# Fitting a nanobody to a DUF6438 protein

The surface our nanobody covers is built largely from loops, with exposed phenylalanines on one side and, on the other, a stretch of sheet beside a helix. It belongs to a DUF6438 domain-containing protein from the Chryseobacterium group.

Here is the target: MKYLFSLLFILGLMSCTTSQVSKYSAIEYQVGPCFGFCPTYKITIDSNRNAILEAEHFNFSEGGSKDDLNKPREGTFKANLSTEDYKKLVDATDAANIKTLNESYIDKRIMDASKVNLRVTFADGTKRDIAMSAGEKPKTLTDLTTLIDEIKQNQKWVKVK

And here is the starting nanobody: QVQLVETGGGLVQPGGSLRLSCAASGFTFSKRGMGWARQVPGKGLEWVSYINKDGITEYQDSVKGRFTISRDNAKSTVYLQMNSLKPEDTAVYYCATPLGYSGGAYIGYSWGQGTQVTVSS

Structure prediction before any mutation:
Amino acid sequence: MKYLFSLLFILGLMSCTTSQVSKYSAIEYQVGPCFGFCPTYKITIDSNRNAILEAEHFNFSEGGSKDDLNKPREGTFKANLSTEDYKKLVDATDAANIKTLNESYIDKRIMDASKVNLRVTFADGTKRDIAMSAGEKPKTLTDLTTLIDEIKQNQKWVKVK
Amino acid sequence: QVQLVETGGGLVQPGGSLRLSCAASGFTFSKRGMGWARQVPGKGLEWVSYINKDGITEYQDSVKGRFTISRDNAKSTVYLQMNSLKPEDTAVYYCATPLGYSGGAYIGYSWGQGTQVTVSS
Repeated sequence: MKYLFSLLFILGLMSCTTSQVSKYSAIEYQVGPCFGFCPTYKITIDSNRNAILEAEHFNFSEGGSKDDLNKPREGTFKANLSTEDYKKLVDATDAANIKTLNESYIDKRIMDASKVNLRVTFADGTKRDIAMSAGEKPKTLTDLTTLIDEIKQNQKWVKVK
Repeated sequence: QVQLVETGGGLVQPGGSLRLSCAASGFTFSKRGMGWARQVPGKGLEWVSYINKDGITEYQDSVKGRFTISRDNAKSTVYLQMNSLKPEDTAVYYCATPLGYSGGAYIGYSWGQGTQVTVSS
């Protein structure tokens, strides 16, 4: 009786913990130039939690913490996300419902803002490219882009170029 | 609400110096980066220099070594010291600050009214 309930509980946990293969093969976030001196970079995260950051200008400085002053500003960098950070990224990407988004969330009245592209490649090879700027966006998309910036700022980046 | 007021422009001979000032109000100055841009006659708007909230500076290549950006947080003022001025530095100079930062990107700028700098014999 007691061991039967424990076996059912363990089997239930194993069913709840069976991790599916990530439905995203790549998540890419590119912040393009603005008028002037603004952050310009691209981060790409694959389903193996490998991240590549290609940074050009003002990376890890404006809008970051004091710790950003001690980080590399330009170059190509690699990191491996923790399983916790990658799970947060996948959960936020799921919540954004990428396939249902508009292709563009750009406020054309604000011409000096950076253009941002969120590019999601699904495991089946389909791809979405969401263009953004200072336009109104669904909250779940804003939460996702905020999380991506937090991940960028908190990794142990190793310069490779 | 955000106000940026530039002063210190004028007419100067080649090789001369000018110091621009930008008085800021309507936001927490010490928590925002500040920049200078210029509108060159017959050309587009171009960034000149930027200083972040922590004092890290950046310059356009054509002004490196001649121009110095600085800030005084107690006076809510950003400065541009312009030395060894050339005729190609003739422009309207604008002070600017980012409106905000979201998702690792700037979402636009507030701009001052500008001050004319003319470098001519």

Numbering runs sequentially along each chain, without an antibody scheme. Every structure and binding effect here is computed, not measured. Each trial modifies the best design so far, which we call the incumbent.

## 1. R32Y+G108I

We begin at the margins. Binder Arg32, in CDR1, grazes target Glu62, while Gly108, in CDR3, brushes target Asp112 and Ala113. With the incumbent as the baseline, R32Y+G108I lowers predicted affinity. No reliable pose emerges, so contacts cannot tell us which substitution is responsible.

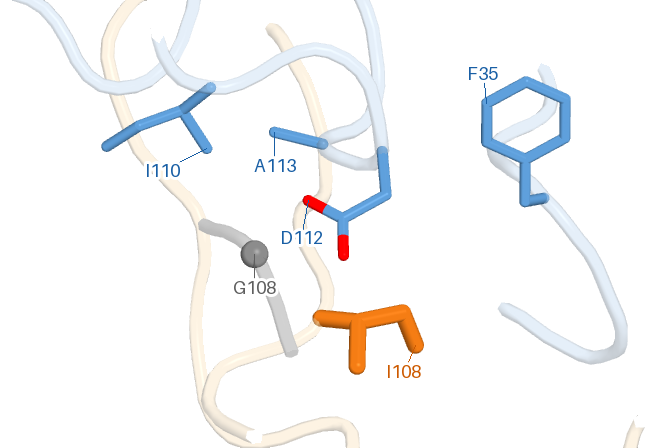
G108I is overlaid on the incumbent's pose near target Asp112 and Ala113, with the old side chain gray, the new one orange and target residues blue. Each close-up shows one of several predicted models, with close polar atoms joined by dashes; the text follows the consensus of the predictions, so the two can differ.

## 2. G100S+G103P+Y106F

In CDR3, Gly100 has no steady partner, and the Gly103 backbone hydrogen-bonds to target Tyr29. Binder Tyr106 rests against target Cys38, Pro39 and Glu62 and pairs backbones with Ser114. With G100S+G103P+Y106F, the binder is expected to bind far less avidly. Its placement is uncertain. Proline restricts the backbone and removes its amide hydrogen, making it a suspect, though not the only one.

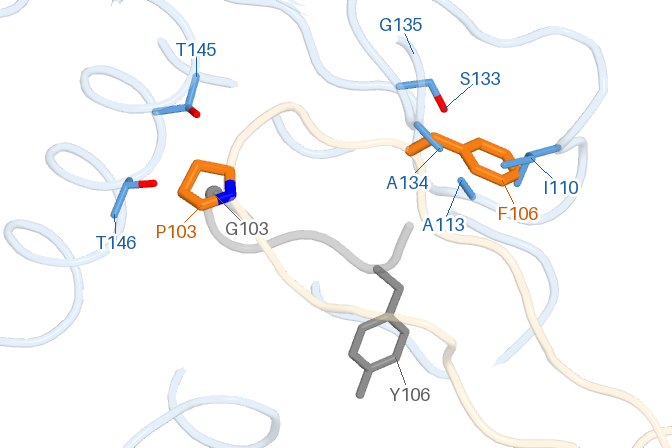
Y106F and G103P are overlaid on the incumbent's pose near target Ala113, Ala134 and Thr145.

## 3. E58F+G103P

Glu58, in CDR2, lies against target Phe37 and Phe58 and forms a salt bridge with Arg73. Binder Gly103 supplies the bond to target Tyr29. With E58F+G103P in place, predicted binding falls sharply, leaving no trustworthy pose. Phenylalanine cannot keep a salt bridge, but we cannot separate that cost from the proline's.

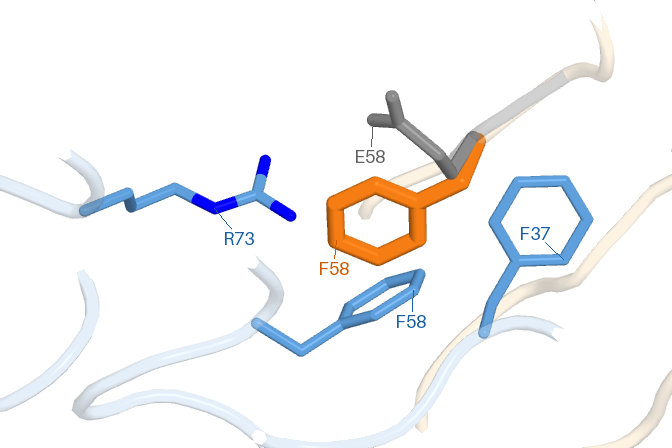
E58F is overlaid on the incumbent's pose beside target Phe37, Phe58 and Arg73.

## 4. G33K+G103P

Now two binder glycines change: Gly33, which skims target Glu62, and Gly103, the partner of target Tyr29. Relative to the incumbent, G33K+G103P lowers computed affinity. The complex is poorly defined, and either substitution could disturb its loop.

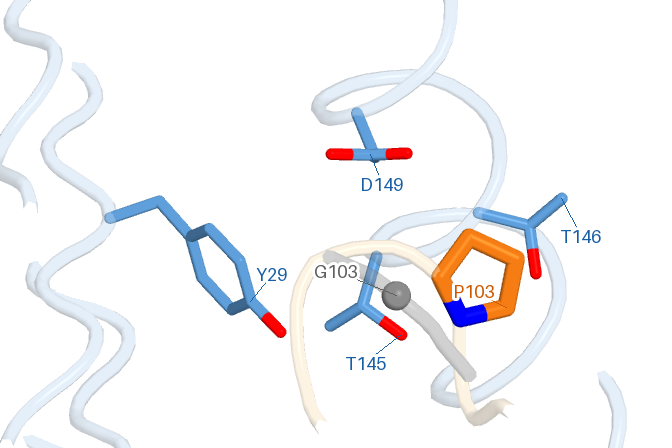
G103P appears with target Tyr29, Thr145, Thr146 and Asp149.

## 5. G103T

Here binder Gly103, with its backbone bond to target Tyr29, changes alone. With G103T, the prediction is that the binder may well bind less avidly. There is no dependable pose, but this time the loss belongs to one position. Perhaps the loop needs glycine's backbone freedom, or has no room for a side chain.

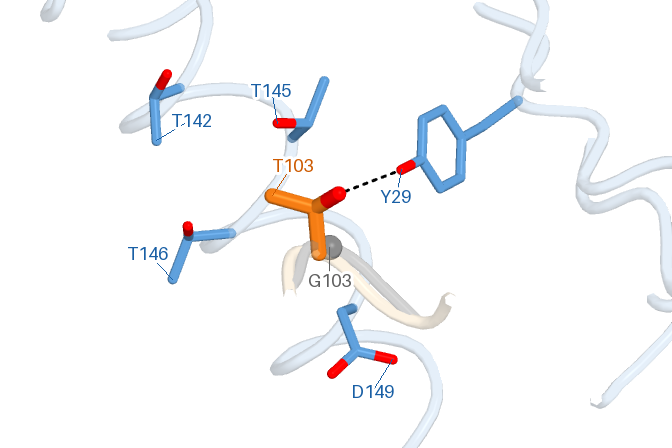
G103T appears with target Tyr29, Thr142, Thr145 and Asp149.

## 6. G108A

This substitution adds just a methyl group to binder Gly108, which lightly touches target Asp112 and Ala113. With G108A in place, modelled binding falls, and the pose is unresolved. Together with the earlier isoleucine, this suggests a tight space or a turn that suits glycine.

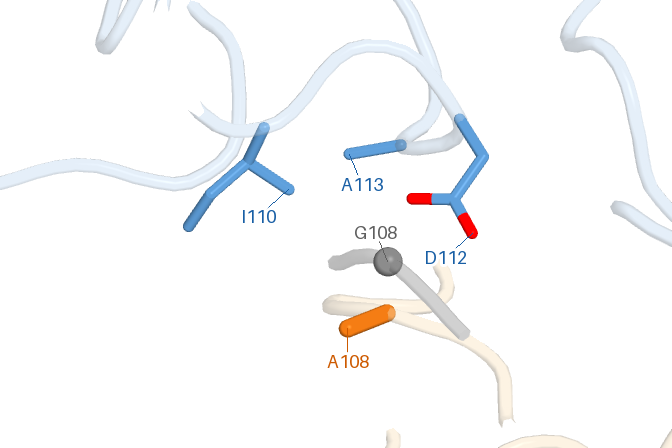
G108A is shown beside target Ile110, Asp112 and Ala113.

## 7. D54E+Y59M+G103H

Binder Asp54 leans on target Leu69, Tyr59 grazes target Phe37, and Gly103 bonds to target Tyr29. Against the incumbent, D54E+Y59M+G103H lowers predicted affinity. We have no reliable contacts to read, although losing Gly103 could be explanation enough.

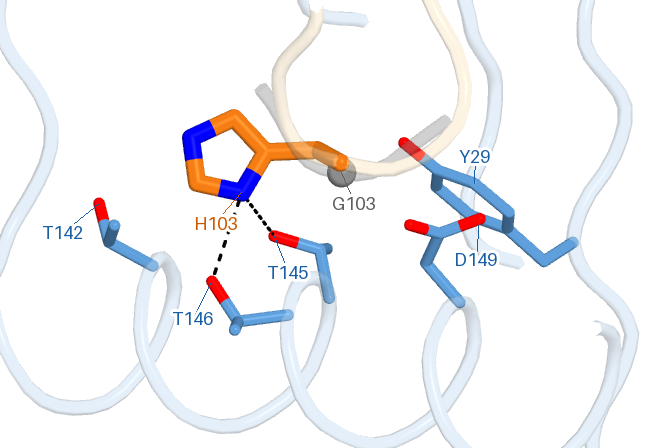
G103H is shown with target Tyr29, Thr145 and Asp149.

## 8. R32I+I56T+G103D

Binder Arg32 just reaches target Glu62, Ile56 sits against target Leu69, and Gly103 holds target Tyr29. With R32I+I56T+G103D, the binder is expected to bind much less avidly. No convincing pose results. The new aspartate might be repelled by target Asp149, but its effect is not isolated.

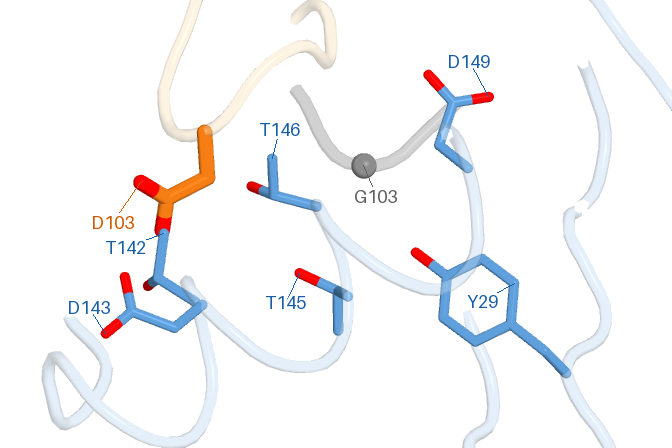
G103D is overlaid on the incumbent's pose near target Tyr29, Asp143 and Asp149.

## 9. Y50L+A105V

Tyr50, in CDR2, meets target Phe37 and Phe58 and hydrogen-bonds to Glu62. Ala105, in CDR3, touches target Val31. With Y50L+A105V in place, computed binding falls. Without a settled pose, lost aromatic packing and crowding by valine both remain plausible.

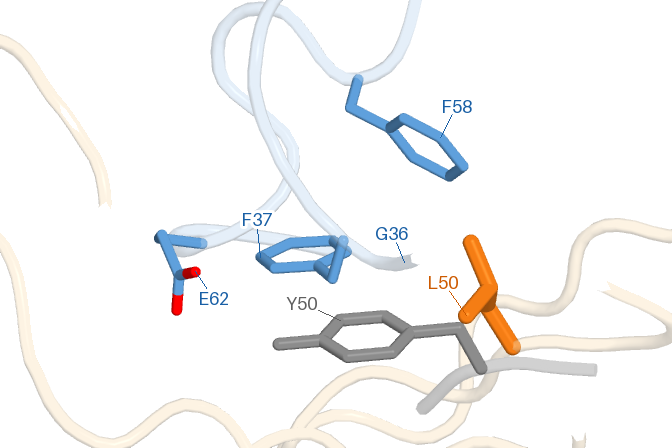
Y50L appears among target Gly36, Phe37, Phe58 and Glu62.

## 10. G103P+Y106F+I107T

Binder Gly103 bonds to target Tyr29, and Tyr106 engages target Cys38, Pro39, Glu62 and Ser114. Its neighbor Ile107 brushes target Ile110, Ala113 and Ala134. Compared with the incumbent, G103P+Y106F+I107T greatly lowers predicted affinity. The geometry is uncertain, and proline is again a suspect. Our incumbent is still the starting design.

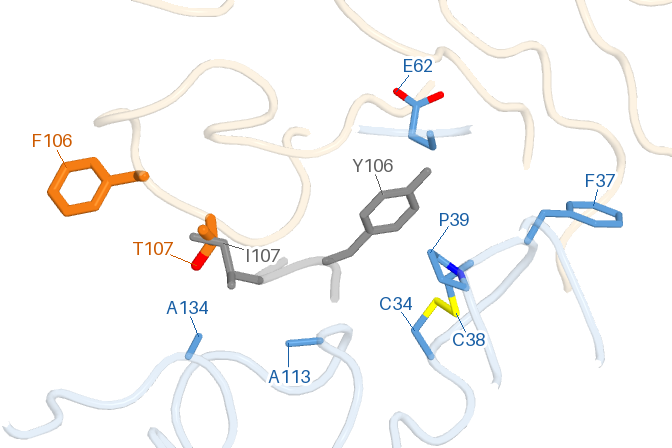
Y106F and I107T are overlaid on the incumbent's pose near target Cys38, Pro39 and Ala134.

## 11. S102W

Ser102, in CDR3, makes no lasting contact with the target. With S102W, the binder may well bind more avidly, according to the prediction, and we carry the substitution forward.

The tryptophan lies against target Val116, Met132, Ser133, Ala134, Lys137 and Thr145. Binder Tyr101 gives up its packing and hydrogen bond with target Asp149. Burying a broad ring against largely nonpolar groups probably more than repays that loss.

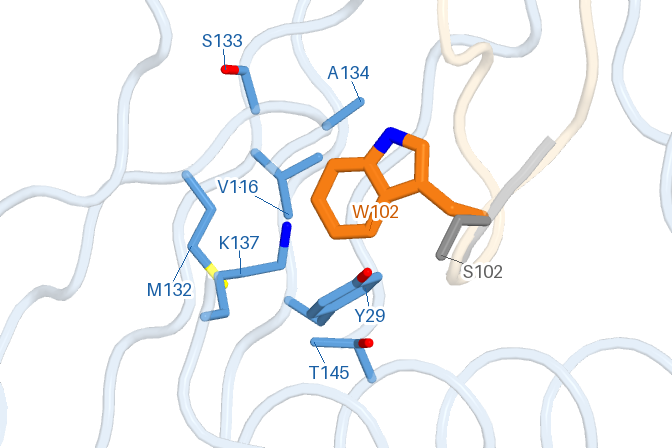
S102W is shown with target Val116, Met132, Ala134, Lys137 and Thr145.

## 12. G104S

Binder Gly104 hydrogen-bonds through its backbone to target Tyr41. With G104S in place, predicted binding falls steeply, and no credible pose remains. Serine has the same backbone bonding groups, so the likelier problem is space or loop conformation, much as at position 103.

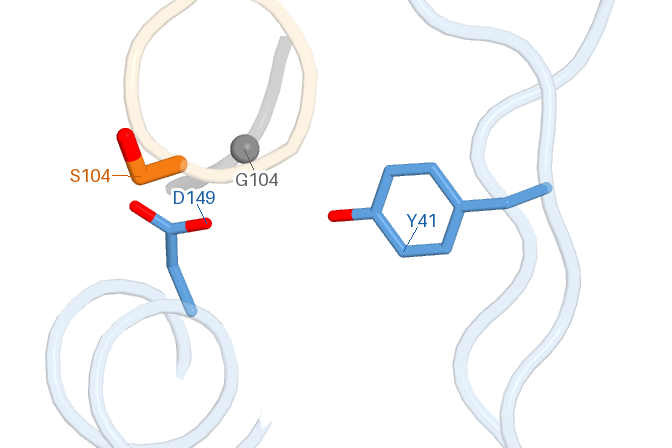
G104S is overlaid on the incumbent's pose beside target Tyr41 and Asp149.

## 13. K53H+W102Y

Binder Lys53 has no steady partner, while Trp102 covers the patch around target Val116 and Met132. With the incumbent as the baseline, K53H+W102Y lowers modelled affinity.

His53 only grazes target Glu62. Tyr102 touches target Lys137 and hydrogen-bonds to Thr142, but leaves the rest of the patch, and binder Gly104 loses its bond to target Tyr41. The smaller, more polar ring is the likelier cause, though it is not tested alone.

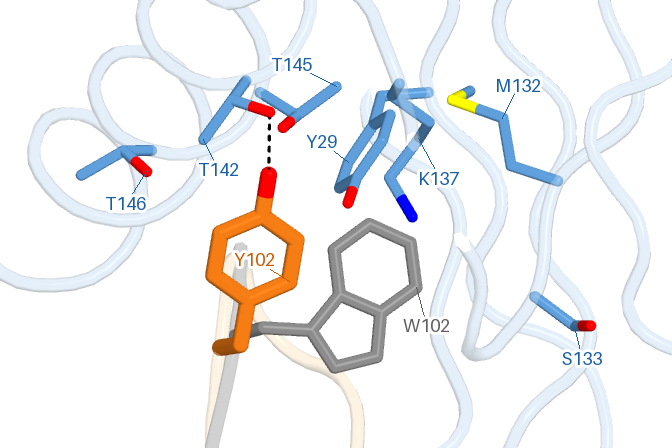
W102Y appears with target Met132, Lys137 and Thr142.

## 14. Y106V+Y109T

In the incumbent, binder Tyr106 rests on target Cys38, Pro39 and Glu62. Binder Tyr109 contacts target Cys34, Phe37 and Asp112, bonding to the last through its own backbone. With Y106V+Y109T, the binder is expected to bind far more avidly, and both substitutions stay.

Val106 still touches target Cys38 and restores the starting design's backbone pairing with Ser114. Thr109 pairs backbones with target Met111 and hydrogen-bonds to both backbone and side chain of Asp112. Elsewhere, binder Asn52 picks up target Ser61, and framework contacts shift around target Phe35 and Gly36. Valine and threonine are beta-branched and favor extended backbones, so together they may help CDR3 lie along the target like a strand.

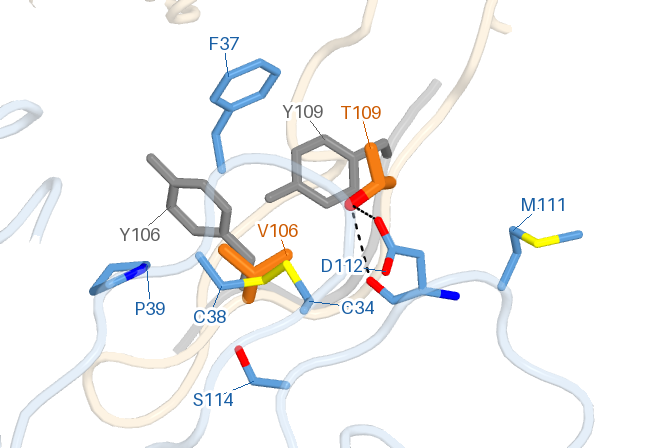
Y106V and Y109T are shown with target Cys38, Met111, Asp112 and Ser114.

## 15. D54N+I56G+E58Y

Back in CDR2, Asp54 now touches target Gly64, and Ile56 meets target Gly64, Ser65 and Leu69. Binder Glu58 contacts target Phe58 and keeps its salt bridge to Arg73. With D54N+I56G+E58Y in place, predicted binding rises, and all three join the incumbent.

Tyr58 nestles among target His57, Phe58, Asn59, Phe60, Pro72 and Glu74, hydrogen-bonding to the backbones of Phe58, Asn59 and Arg73. The Asn54 backbone bonds to target Asn70, while Gly56 makes little contact. Binder Asn52 trades target Ser61 for Phe60 and Asn70, and binder Tyr50 also gains Phe60. The tyrosine's network plausibly outweighs the salt bridge, perhaps with glycine making room, but the credit belongs to the set.

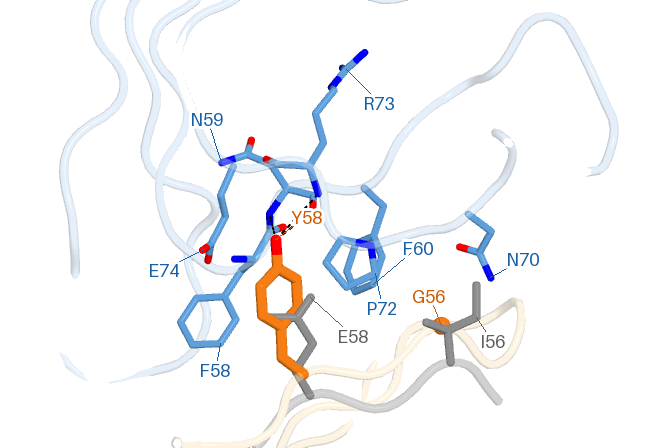
E58Y and I56G appear with target Phe58, Phe60, Asn70 and Arg73.

## 16. Y50M+G55S+Y58H

Binder Tyr50 lies against target Phe37, Phe58 and Phe60, Gly55 skims target Asn70, and Tyr58 holds the network we just saw. Against the incumbent, Y50M+G55S+Y58H sharply lowers computed affinity.

Met50 and Ser55 keep the same partners. His58 loses target Asn59 and Glu74 and the bond to Arg73, and binder Tyr101 leaves target Pro39. Histidine is probably too short to stand in for tyrosine, although the other substitutions may contribute.

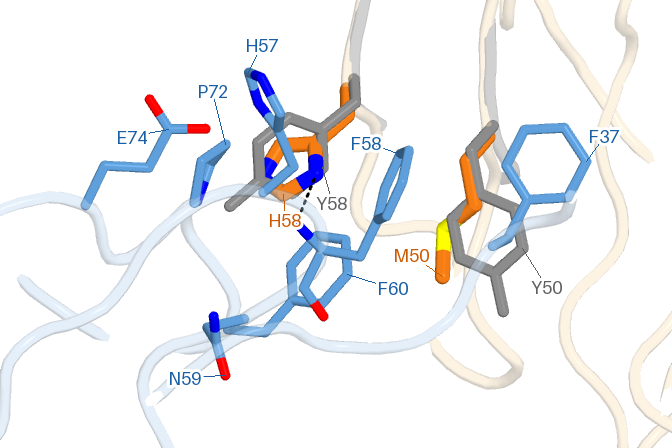
Y58H and Y50M are shown among target Phe37, Phe58, Asn59 and Phe60.

## 17. Y50F

This substitution removes the hydroxyl from binder Tyr50, which faces target Phe37, Phe58 and Phe60. With Y50F, the binder is predicted to bind about as before, so the incumbent stays. Phenylalanine keeps the same partners, suggesting that the hydroxyl adds little in this design.

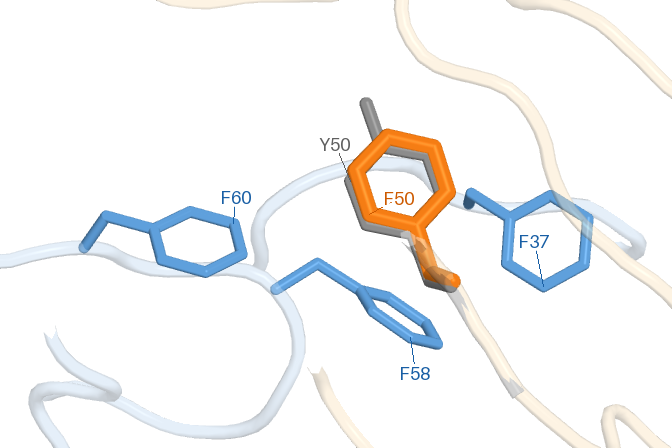
Y50F appears beside target Phe37, Phe58 and Phe60.

## What this target wants

The best design is the one from trial 15, carrying D54N+I56G+E58Y+S102W+Y106V+Y109T. It is predicted to bind far better than the start, with a confidently modelled interface.

Here is its sequence: QVQLVETGGGLVQPGGSLRLSCAASGFTFSKRGMGWARQVPGKGLEWVSYINKNGGTYYQDSVKGRFTISRDNAKSTVYLQMNSLKPEDTAVYYCATPLGYWGGAVIGTSWGQGTQVTVSS

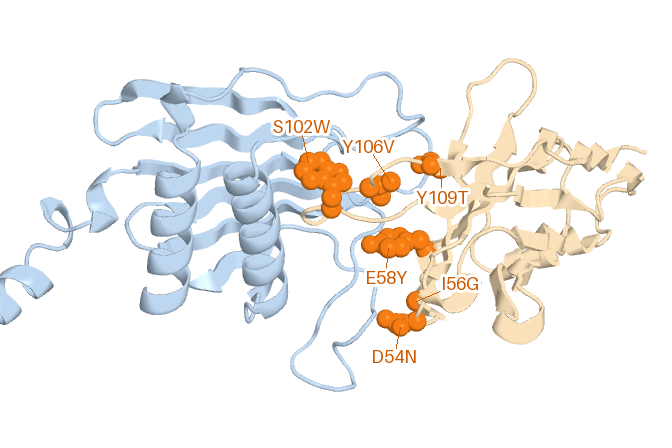
The whole final complex shows the target in pale blue and the binder in pale orange, with side chains that differ from the start as orange spheres.

In CDR3, the predictions favor tryptophan at 102, covering the patch around target Val116 and Met132. They also favor the compact, beta-branched pair Val106 and Thr109, hydrogen-bonded along target Met111 to Ser114. In CDR2, they favor Tyr58 reaching the target's backbone, in company with Asn54 and Gly56. Either tyrosine or phenylalanine serves at 50, joining framework Trp47 against the target's phenylalanines.

They argue against adding side chains at binder Gly103, Gly104 and Gly108, where even a lone substitution weakens predicted binding. Less firmly, since other substitutions come along, they also argue against smaller rings at 58 and 102. The binder they favor sets large aromatics on the target's broad patches and keeps glycine where its own backbone runs close to the surface.